The target was the hydrogen peroxide-inducible genes activator from Enterobacteriaceae.

Target sequence: MQGRSLAVTAMLDEEFVTIYASRETEMPAVYTPAELQAQPLIAFEAGSGTRDLIDRWFRSAGLAVTPVMQLGSIEAIKRMVRAGLGYSIVPRMAVERVEDRDGLRIHSLAPRLYRQLAVVMRQDKIVTKGIAEMLRLLHTVRL

Starting antibody Fv, numbered sequentially along each chain: VH: QVQLVQSGAEVKKPGASVKVSCKASGYNFTKSIIHWVRQAPGQGLEWMGYIDIKKNEAKYNEKFRGKATMTSDTSASTAYMELSSLRSDDTAVYYCARLAGYINSLYYWGQGTTVTVSS VL: DIVMTQSPSTLSASVGDRVTITCKASQDIYQQLAWYQQKPGKAPKLLISDATFLLSGVPSRFSGSGSGTEFTLTISSLQPDDFATYFCQQYATYPRTFGQGTKLEIK

This is the structural model for those sequences.
Amino acid sequence: MQGRSLAVTAMLDEEFVTIYASRETEMPAVYTPAELQAQPLIAFEAGSGTRDLIDRWFRSAGLAVTPVMQLGSIEAIKRMVRAGLGYSIVPRMAVERVEDRDGLRIHSLAPRLYRQLAVVMRQDKIVTKGIAEMLRLLHTVRL
Amino acid sequence: QVQLVQSGAEVKKPGASVKVSCKASGYNFTKSIIHWVRQAPGQGLEWMGYIDIKKNEAKYNEKFRGKATMTSDTSASTAYMELSSLRSDDTAVYYCARLAGYINSLYYWGQGTTVTVSS
Amino acid sequence: DIVMTQSPSTLSASVGDRVTITCKASQDIYQQLAWYQQKPGKAPKLLISDATFLLSGVPSRFSGSGSGTEFTLTISSLQPDDFATYFCQQYATYPRTFGQGTKLEIK
């Protein structure tokens, strides 16, 4: 059976943000690891790539955080944050639409946290007209 | 429905003071923050500061420290801004405004109060 | 204080035109940028929060883009109701500061 190799065809940066339950208080516009370390974190499950990325963000500032809750889905995380049980750190794309923002406040992280995303295709993939157009559009996307 | 209703226009002489009111309704006033923004005639907008109603604490733009005093009366659901030692360049429209819960920007605005300072 | 510089200061355009207004921050403000519309004698109206988030009830012809120090408000097909003055505002640091405004006039 012939082995298959993979090729990276597009690169995107996925920005992360902090989220809180919506409330009518003055809050920092931008959050640092130091500001977040003492607050109740609702995290992704340990061992996920997303969790490792966030843990490294804290560690790069010389900090560690023990979450108060770990959840396997971003929708469950958003639900618990909306309920006021803590904050989380999630991709901006997860809170981009109006229905995603209802009940949440969104703030930037300093330093910025990105995850590099790649479009991965098998090298023997036949590039149809539709696939070529999708690849062109992905190269123009900014996150 | 959330409303911010401001006091009426004022004409003052230089050296006087004026107290602009901003009456809130349709939400829990005691858990809010009221911002104040001014606009001189034909000019842009300037953020003056805010008052945190629950904490009864104000934060001022340094440009207006000593000029503006922001207070509130929770029993009347009203925020106030007093301007002292008025000068002709204090002539402006003064707005109160607040955030909506999930929006980090000023969403609800009062109708504005025109203060005219002339000799 | 963060200085917000809008360009152009005045823009003449016709109904149906695509209009672009830019706002430049003197330092990194992340996504902490709002766009307001103001008509004569009226309070400002919030159009866009967090640089790109279109408020409910704002026509979809409005859009915002940018991050860091450069931001753009775009109206894809200008309508008669869109002739007004537009302001950006940063809220990354205190004091919160506005751009000087862009007056959009009918040609």

All the structures and binding outcomes here were predicted by computation, and none was measured.

## VL Q31F

We begin in CDR-L1, where VL Gln31 rested against the target's Arg92 and was changed to phenylalanine. In terms of predicted binding, Q31F was an improvement, and this mutant became the parent.

The ring kept Arg92 and also reached the target's Glu15, Val17, Ile106, His107 and Ser108, while VL Asp50 gained a backbone hydrogen bond to Arg92. Phenylalanine probably covered the nonpolar patch around Val17 and Ile106 in a way that polar glutamine could not.

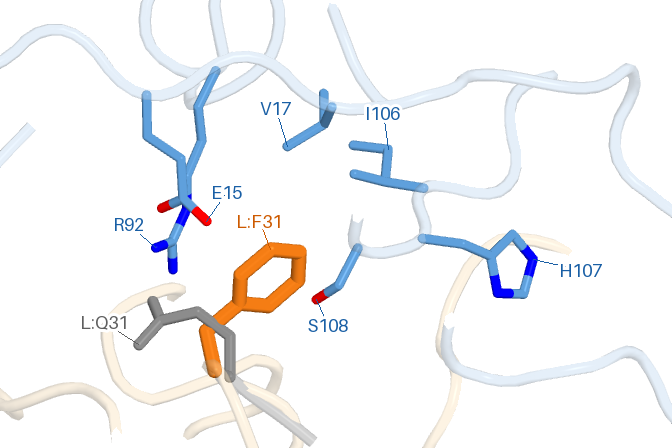
VL Q31F near target Val17, Arg92 and Ile106, with the old side chain gray, the new one orange and target residues blue. Only one of the repeated predictions is pictured each time, with dashes for its possible hydrogen bonds; the discussion ignores those that don't recur across predictions.

## VH I33K

In CDR-H1, lysine replaced VH Ile33, which lay against the target's Thr25 and Glu26. The I33K mutant was expected to bind less tightly than the parent, and it was set aside.

Lysine lost Thr25 and, although it still touched Glu26, formed no salt bridge. It likely paid the cost of partly burying a charge with little in return.

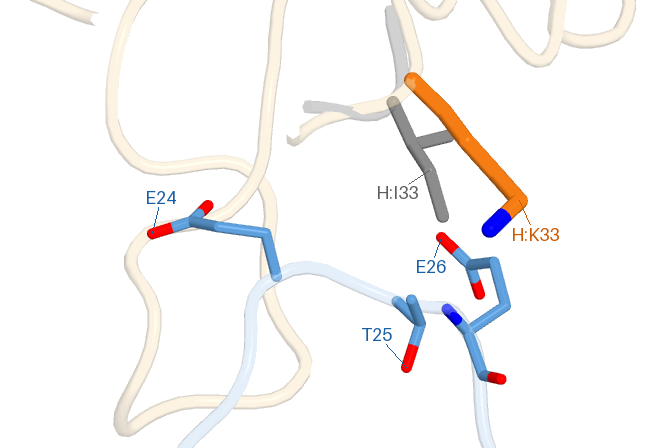
VH I33K beside target Glu24, Thr25 and Glu26.

## VH I103L

VH Ile103, in CDR-H3, had no lasting contact with the target. Its mutation to leucine was evaluated for its effect on binding, and the computed call was favorable. I103L joined VL Q31F in the parent.

VH Leu103 made a backbone hydrogen bond to the target's Arg105, and the backbone of VH Gly101 bonded to that of target Arg23. Meanwhile, VH Tyr102 eased away from target Arg101, and VL Phe31 from target His107. Since the gains involved backbone, moving the side chain's branch point outward may have let the loop settle more comfortably.

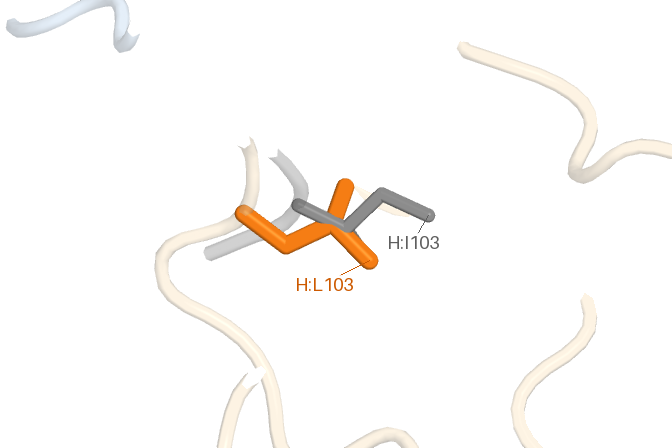
VH I103L, with no target residue close enough to draw.

## VH K31R

Back in CDR-H1, VH Lys31 only grazed the target's Glu24 and was exchanged for arginine. Against the target, the K31R mutant was modelled as performing on par with the parent, so lysine stayed.

Arginine just brushed Glu24 too. Apparently neither positive side chain was placed to pair firmly with that acid.

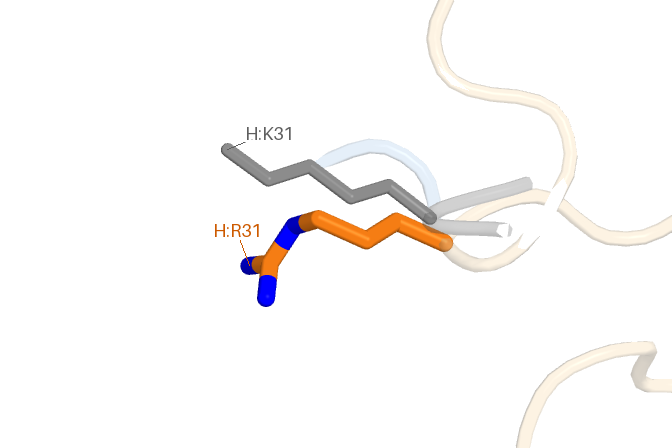
VH K31R, with no target residue within drawing range.

## VL L54Y

Tyrosine took the place of VL Leu54, a CDR-L2 residue in faint contact with the target's Val98. The prediction was that with L54Y the antibody would bind worse, and the parent stood.

Tyrosine engaged Val98 no more firmly. Elsewhere, VH Tyr102 regained target Arg101, and VL Phe53 reached target Glu96. Those added contacts did not explain the decline.

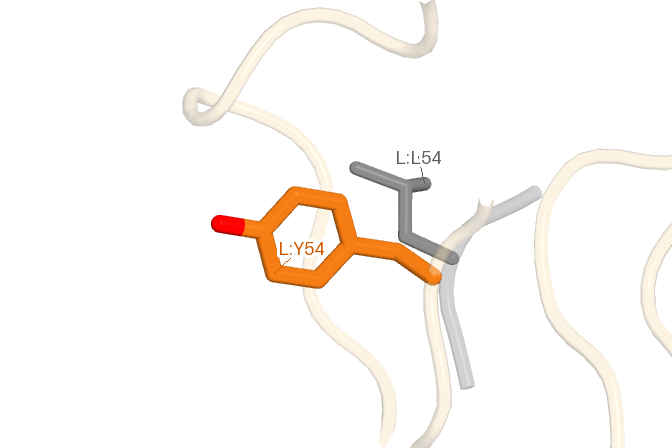
VL L54Y, with no target residue near enough to show.

## VL D50T

Also in CDR-L2, VL Asp50 formed a salt bridge with the target's Arg101 and a backbone hydrogen bond to its Arg92. Here it became threonine. For computed binding, D50T was a large step backward from the parent, and it was dropped.

Threonine held no stable contact, and the antibody shifted on the target. A neutral side chain cannot replace a charge pair, so the bridge to Arg101 had probably helped to anchor the whole arrangement.

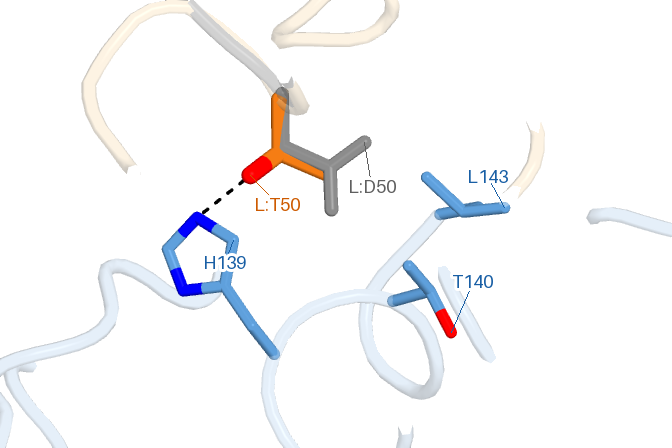
VL D50T, with the parent overlaid on the mutant's pose and target His139, Thr140 and Leu143 drawn.

## VH Y102N

In CDR-H3, VH Tyr102 skimmed the target's Ser22, Arg101, Leu104 and Arg105. With asparagine there, the mutant was expected to bind about as well as the parent, which was retained.

The same glancing contacts remained, suggesting that the aromatic ring contributed little in this parent.

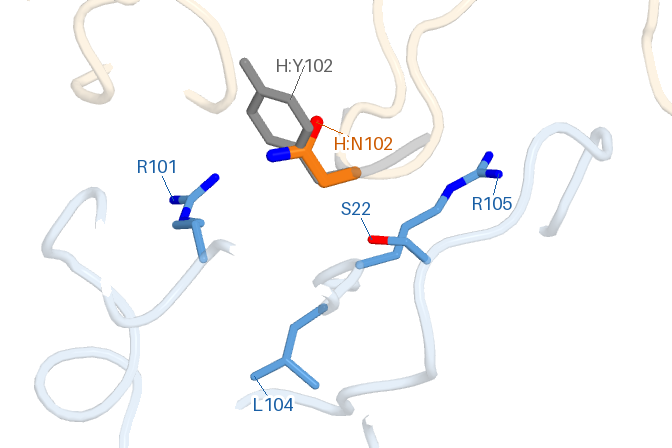
VH Y102N among target Ser22, Arg101, Leu104 and Arg105.

## VL F31Y

Now we return to VL Phe31 in CDR-L1, nestled against the target's Glu15, Val17, Arg92, Ile106 and Ser108. F31Y added a hydroxyl to its ring. When the effect on binding was computed, the call was strongly unfavorable, and phenylalanine stayed.

Tyrosine kept only Arg92, just like the original glutamine. The likely lesson is that this partly nonpolar site had no room, or no suitable hydrogen-bond partner, for a polar tip.

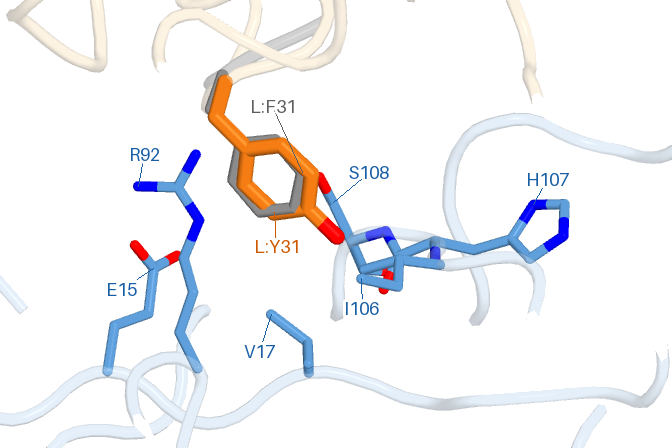
VL F31Y with target Glu15, Val17, Arg92, Ile106, His107 and Ser108.

## VL T52Q

VL Thr52, in CDR-L2, was hydrogen-bonded to the target's Arg92 and was swapped for glutamine. In the predictions, the T52Q mutant performed on a level with the parent and was not carried forward.

The longer side chain leaned on Arg92 and bonded to target Glu96 instead. Trading one hydrogen-bond partner for another plausibly left the balance unchanged.

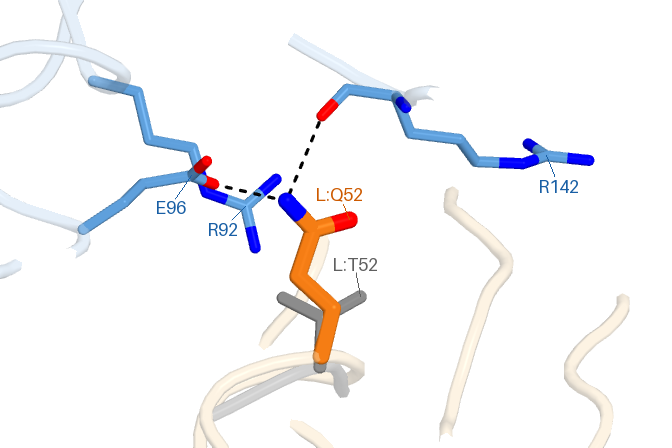
VL T52Q with target Arg92, Glu96 and Arg142.

## VH I33V

VH Ile33, still touching the target's Thr25 and Glu26 from CDR-H1, was shortened to valine. With I33V made, the antibody was predicted to bind better, and the mutation entered the parent alongside VL Q31F + VH I103L.

Valine touched the same residues, so the contacts alone gave no explanation. Taken with the lysine result, this suggested a tight spot suited to a compact, uncharged side chain.

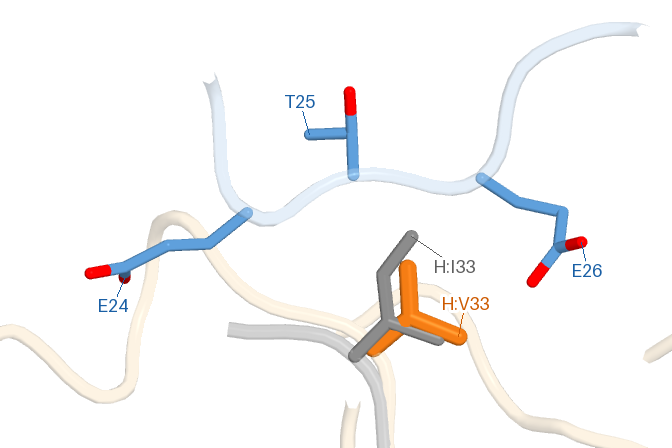
VH I33V beside target Glu24, Thr25 and Glu26.

## VL R96Y

From CDR-L3, VL Arg96 made a salt bridge with the target's Glu26, and tyrosine was put in its place. In terms of predicted binding, R96Y was a step backward from the parent, so arginine remained.

Tyrosine offered Glu26 a hydrogen bond, and VL Phe53 picked up target Glu96. A neutral hydroxyl was probably a poorer partner than a positive charge for a carboxylate so surrounded by antibody.

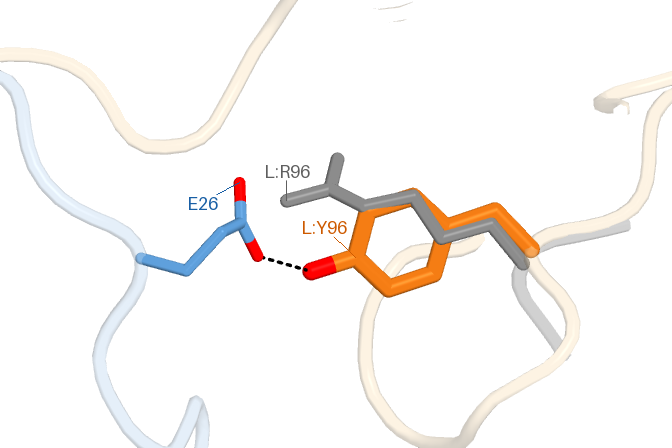
VL R96Y next to target Glu26.

## VL Y94P

In the same loop, VL Tyr94 donated a hydrogen bond to the target's Glu26. With proline substituted, the mutant was expected to bind about as tightly as the parent, and it was not adopted.

Proline made no persistent contact. The lost bond seemed dispensable, perhaps because Glu26 still had its charged partner, VL Arg96.

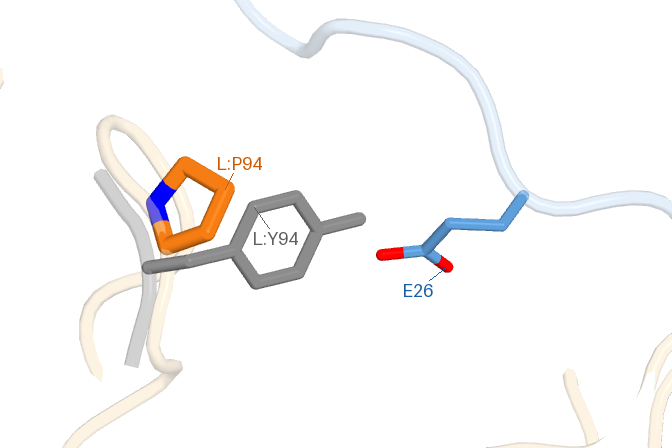
VL Y94P next to target Glu26.

## VH T30A

VH Thr30, in CDR-H1, had no regular partner on the target. Its mutation to alanine was assessed for binding, and the computed verdict was neutral, leaving the parent unchanged.

Alanine found no partner either, consistent with a position outside the working interface.

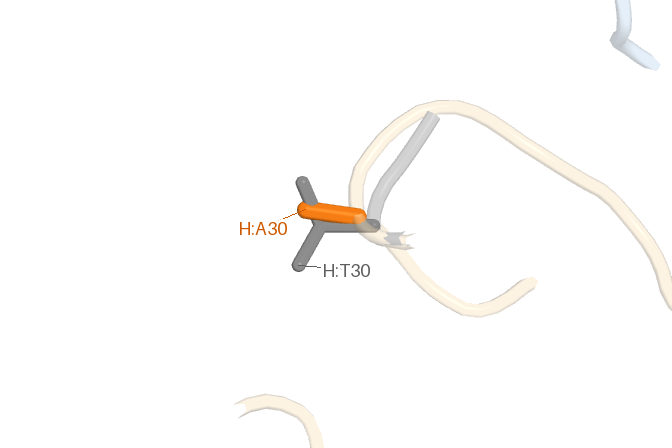
VH T30A, with no target residue close enough to appear.

## VL Y30P

Proline replaced VL Tyr30 of CDR-L1, whose ring spread across the target's Val30, Ser108, Ala110 and Arg112. Against the target, the Y30P mutant was predicted to perform worse than the parent, and it was discarded.

Proline retained Ser108 and Arg112 but lost Val30 and Ala110. A new hydrogen bond from VL Ser67 to Arg112 apparently could not make up for that nonpolar contact. Proline may also have constrained the loop carrying VL Phe31.

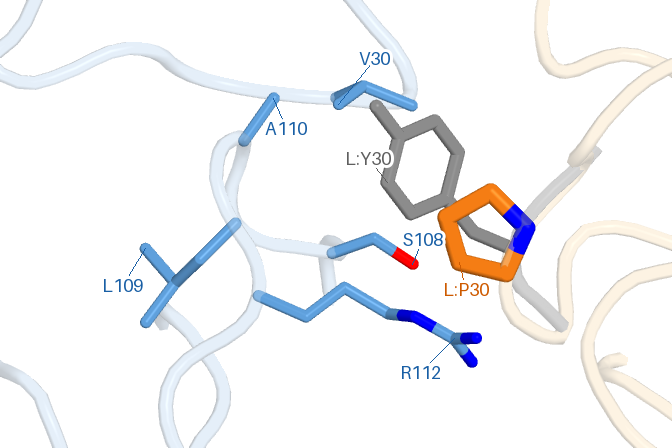
VL Y30P with target Val30, Ser108, Leu109, Ala110 and Arg112.

## VH G101D

VH Gly101, in CDR-H3, shared a backbone-to-backbone hydrogen bond with the target's Arg23. With aspartate there, the antibody was predicted to bind about equally well, and glycine stayed.

Aspartate preserved that bond, touched the target's Ser22, Arg23 and Glu24, and hydrogen-bonded to Ser22. The cost of shedding water and placing a negative charge near Glu24 may have cancelled those gains.

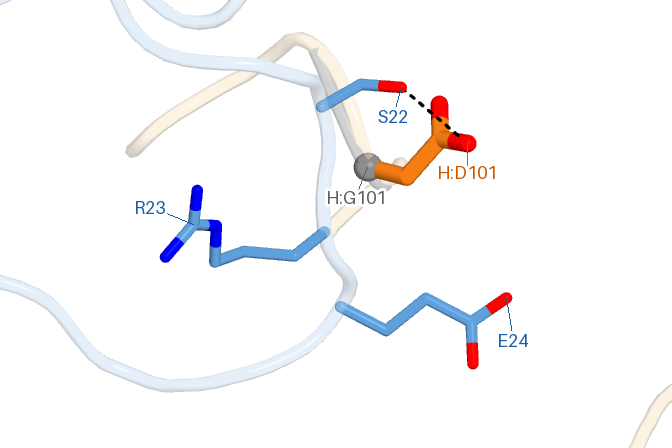
VH G101D beside target Ser22, Arg23 and Glu24.

## The design and its interface

The best design overall was VL Q31F + VH I103L + VH I33V. It was predicted to bind far better than the start, and its interface was modelled with confidence.

Final sequence: VH: QVQLVQSGAEVKKPGASVKVSCKASGYNFTKSVIHWVRQAPGQGLEWMGYIDIKKNEAKYNEKFRGKATMTSDTSASTAYMELSSLRSDDTAVYYCARLAGYLNSLYYWGQGTTVTVSS VL: DIVMTQSPSTLSASVGDRVTITCKASQDIYFQLAWYQQKPGKAPKLLISDATFLLSGVPSRFSGSGSGTEFTLTISSLQPDDFATYFCQQYATYPRTFGQGTKLEIK

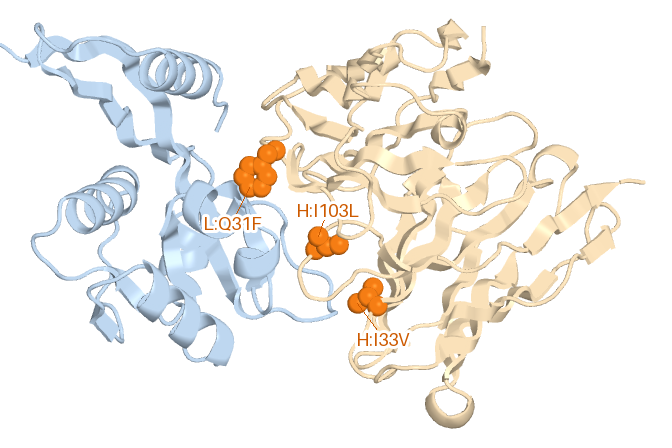
The whole final complex, with the target pale blue, the antibody pale orange and the side chains that differ from the start as orange spheres.

So what did this target want? Along its strands, the predictions favored aromatic rings: phenylalanine at VL 31 over target Val17 and Ile106, and tyrosine at VL 30 across target Ser108 and the nearby Val30 and Ala110. They also favored keeping the charge pairs of VL Asp50 with target Arg101 and VL Arg96 with target Glu26. In VH, they preferred a compact valine at 33 and leucine at 103, the latter accompanied by backbone hydrogen bonds from CDR-H3. Salt bridges from VH Arg98 to target Glu24 and from VL Asp28 to target Arg112 were present too, but their importance went untested.

The predictions argued most strongly against a hydroxyl on the VL 31 ring and against losing the acid at VL 50. They also disfavored lysine at VH 33, proline at VL 30, and tyrosine at VL 54 or 96. VH 30, 31, 101 and 102 and VL 52 and 94 tolerated the mutations tried, and extra contacts alone were no guarantee of better predicted binding.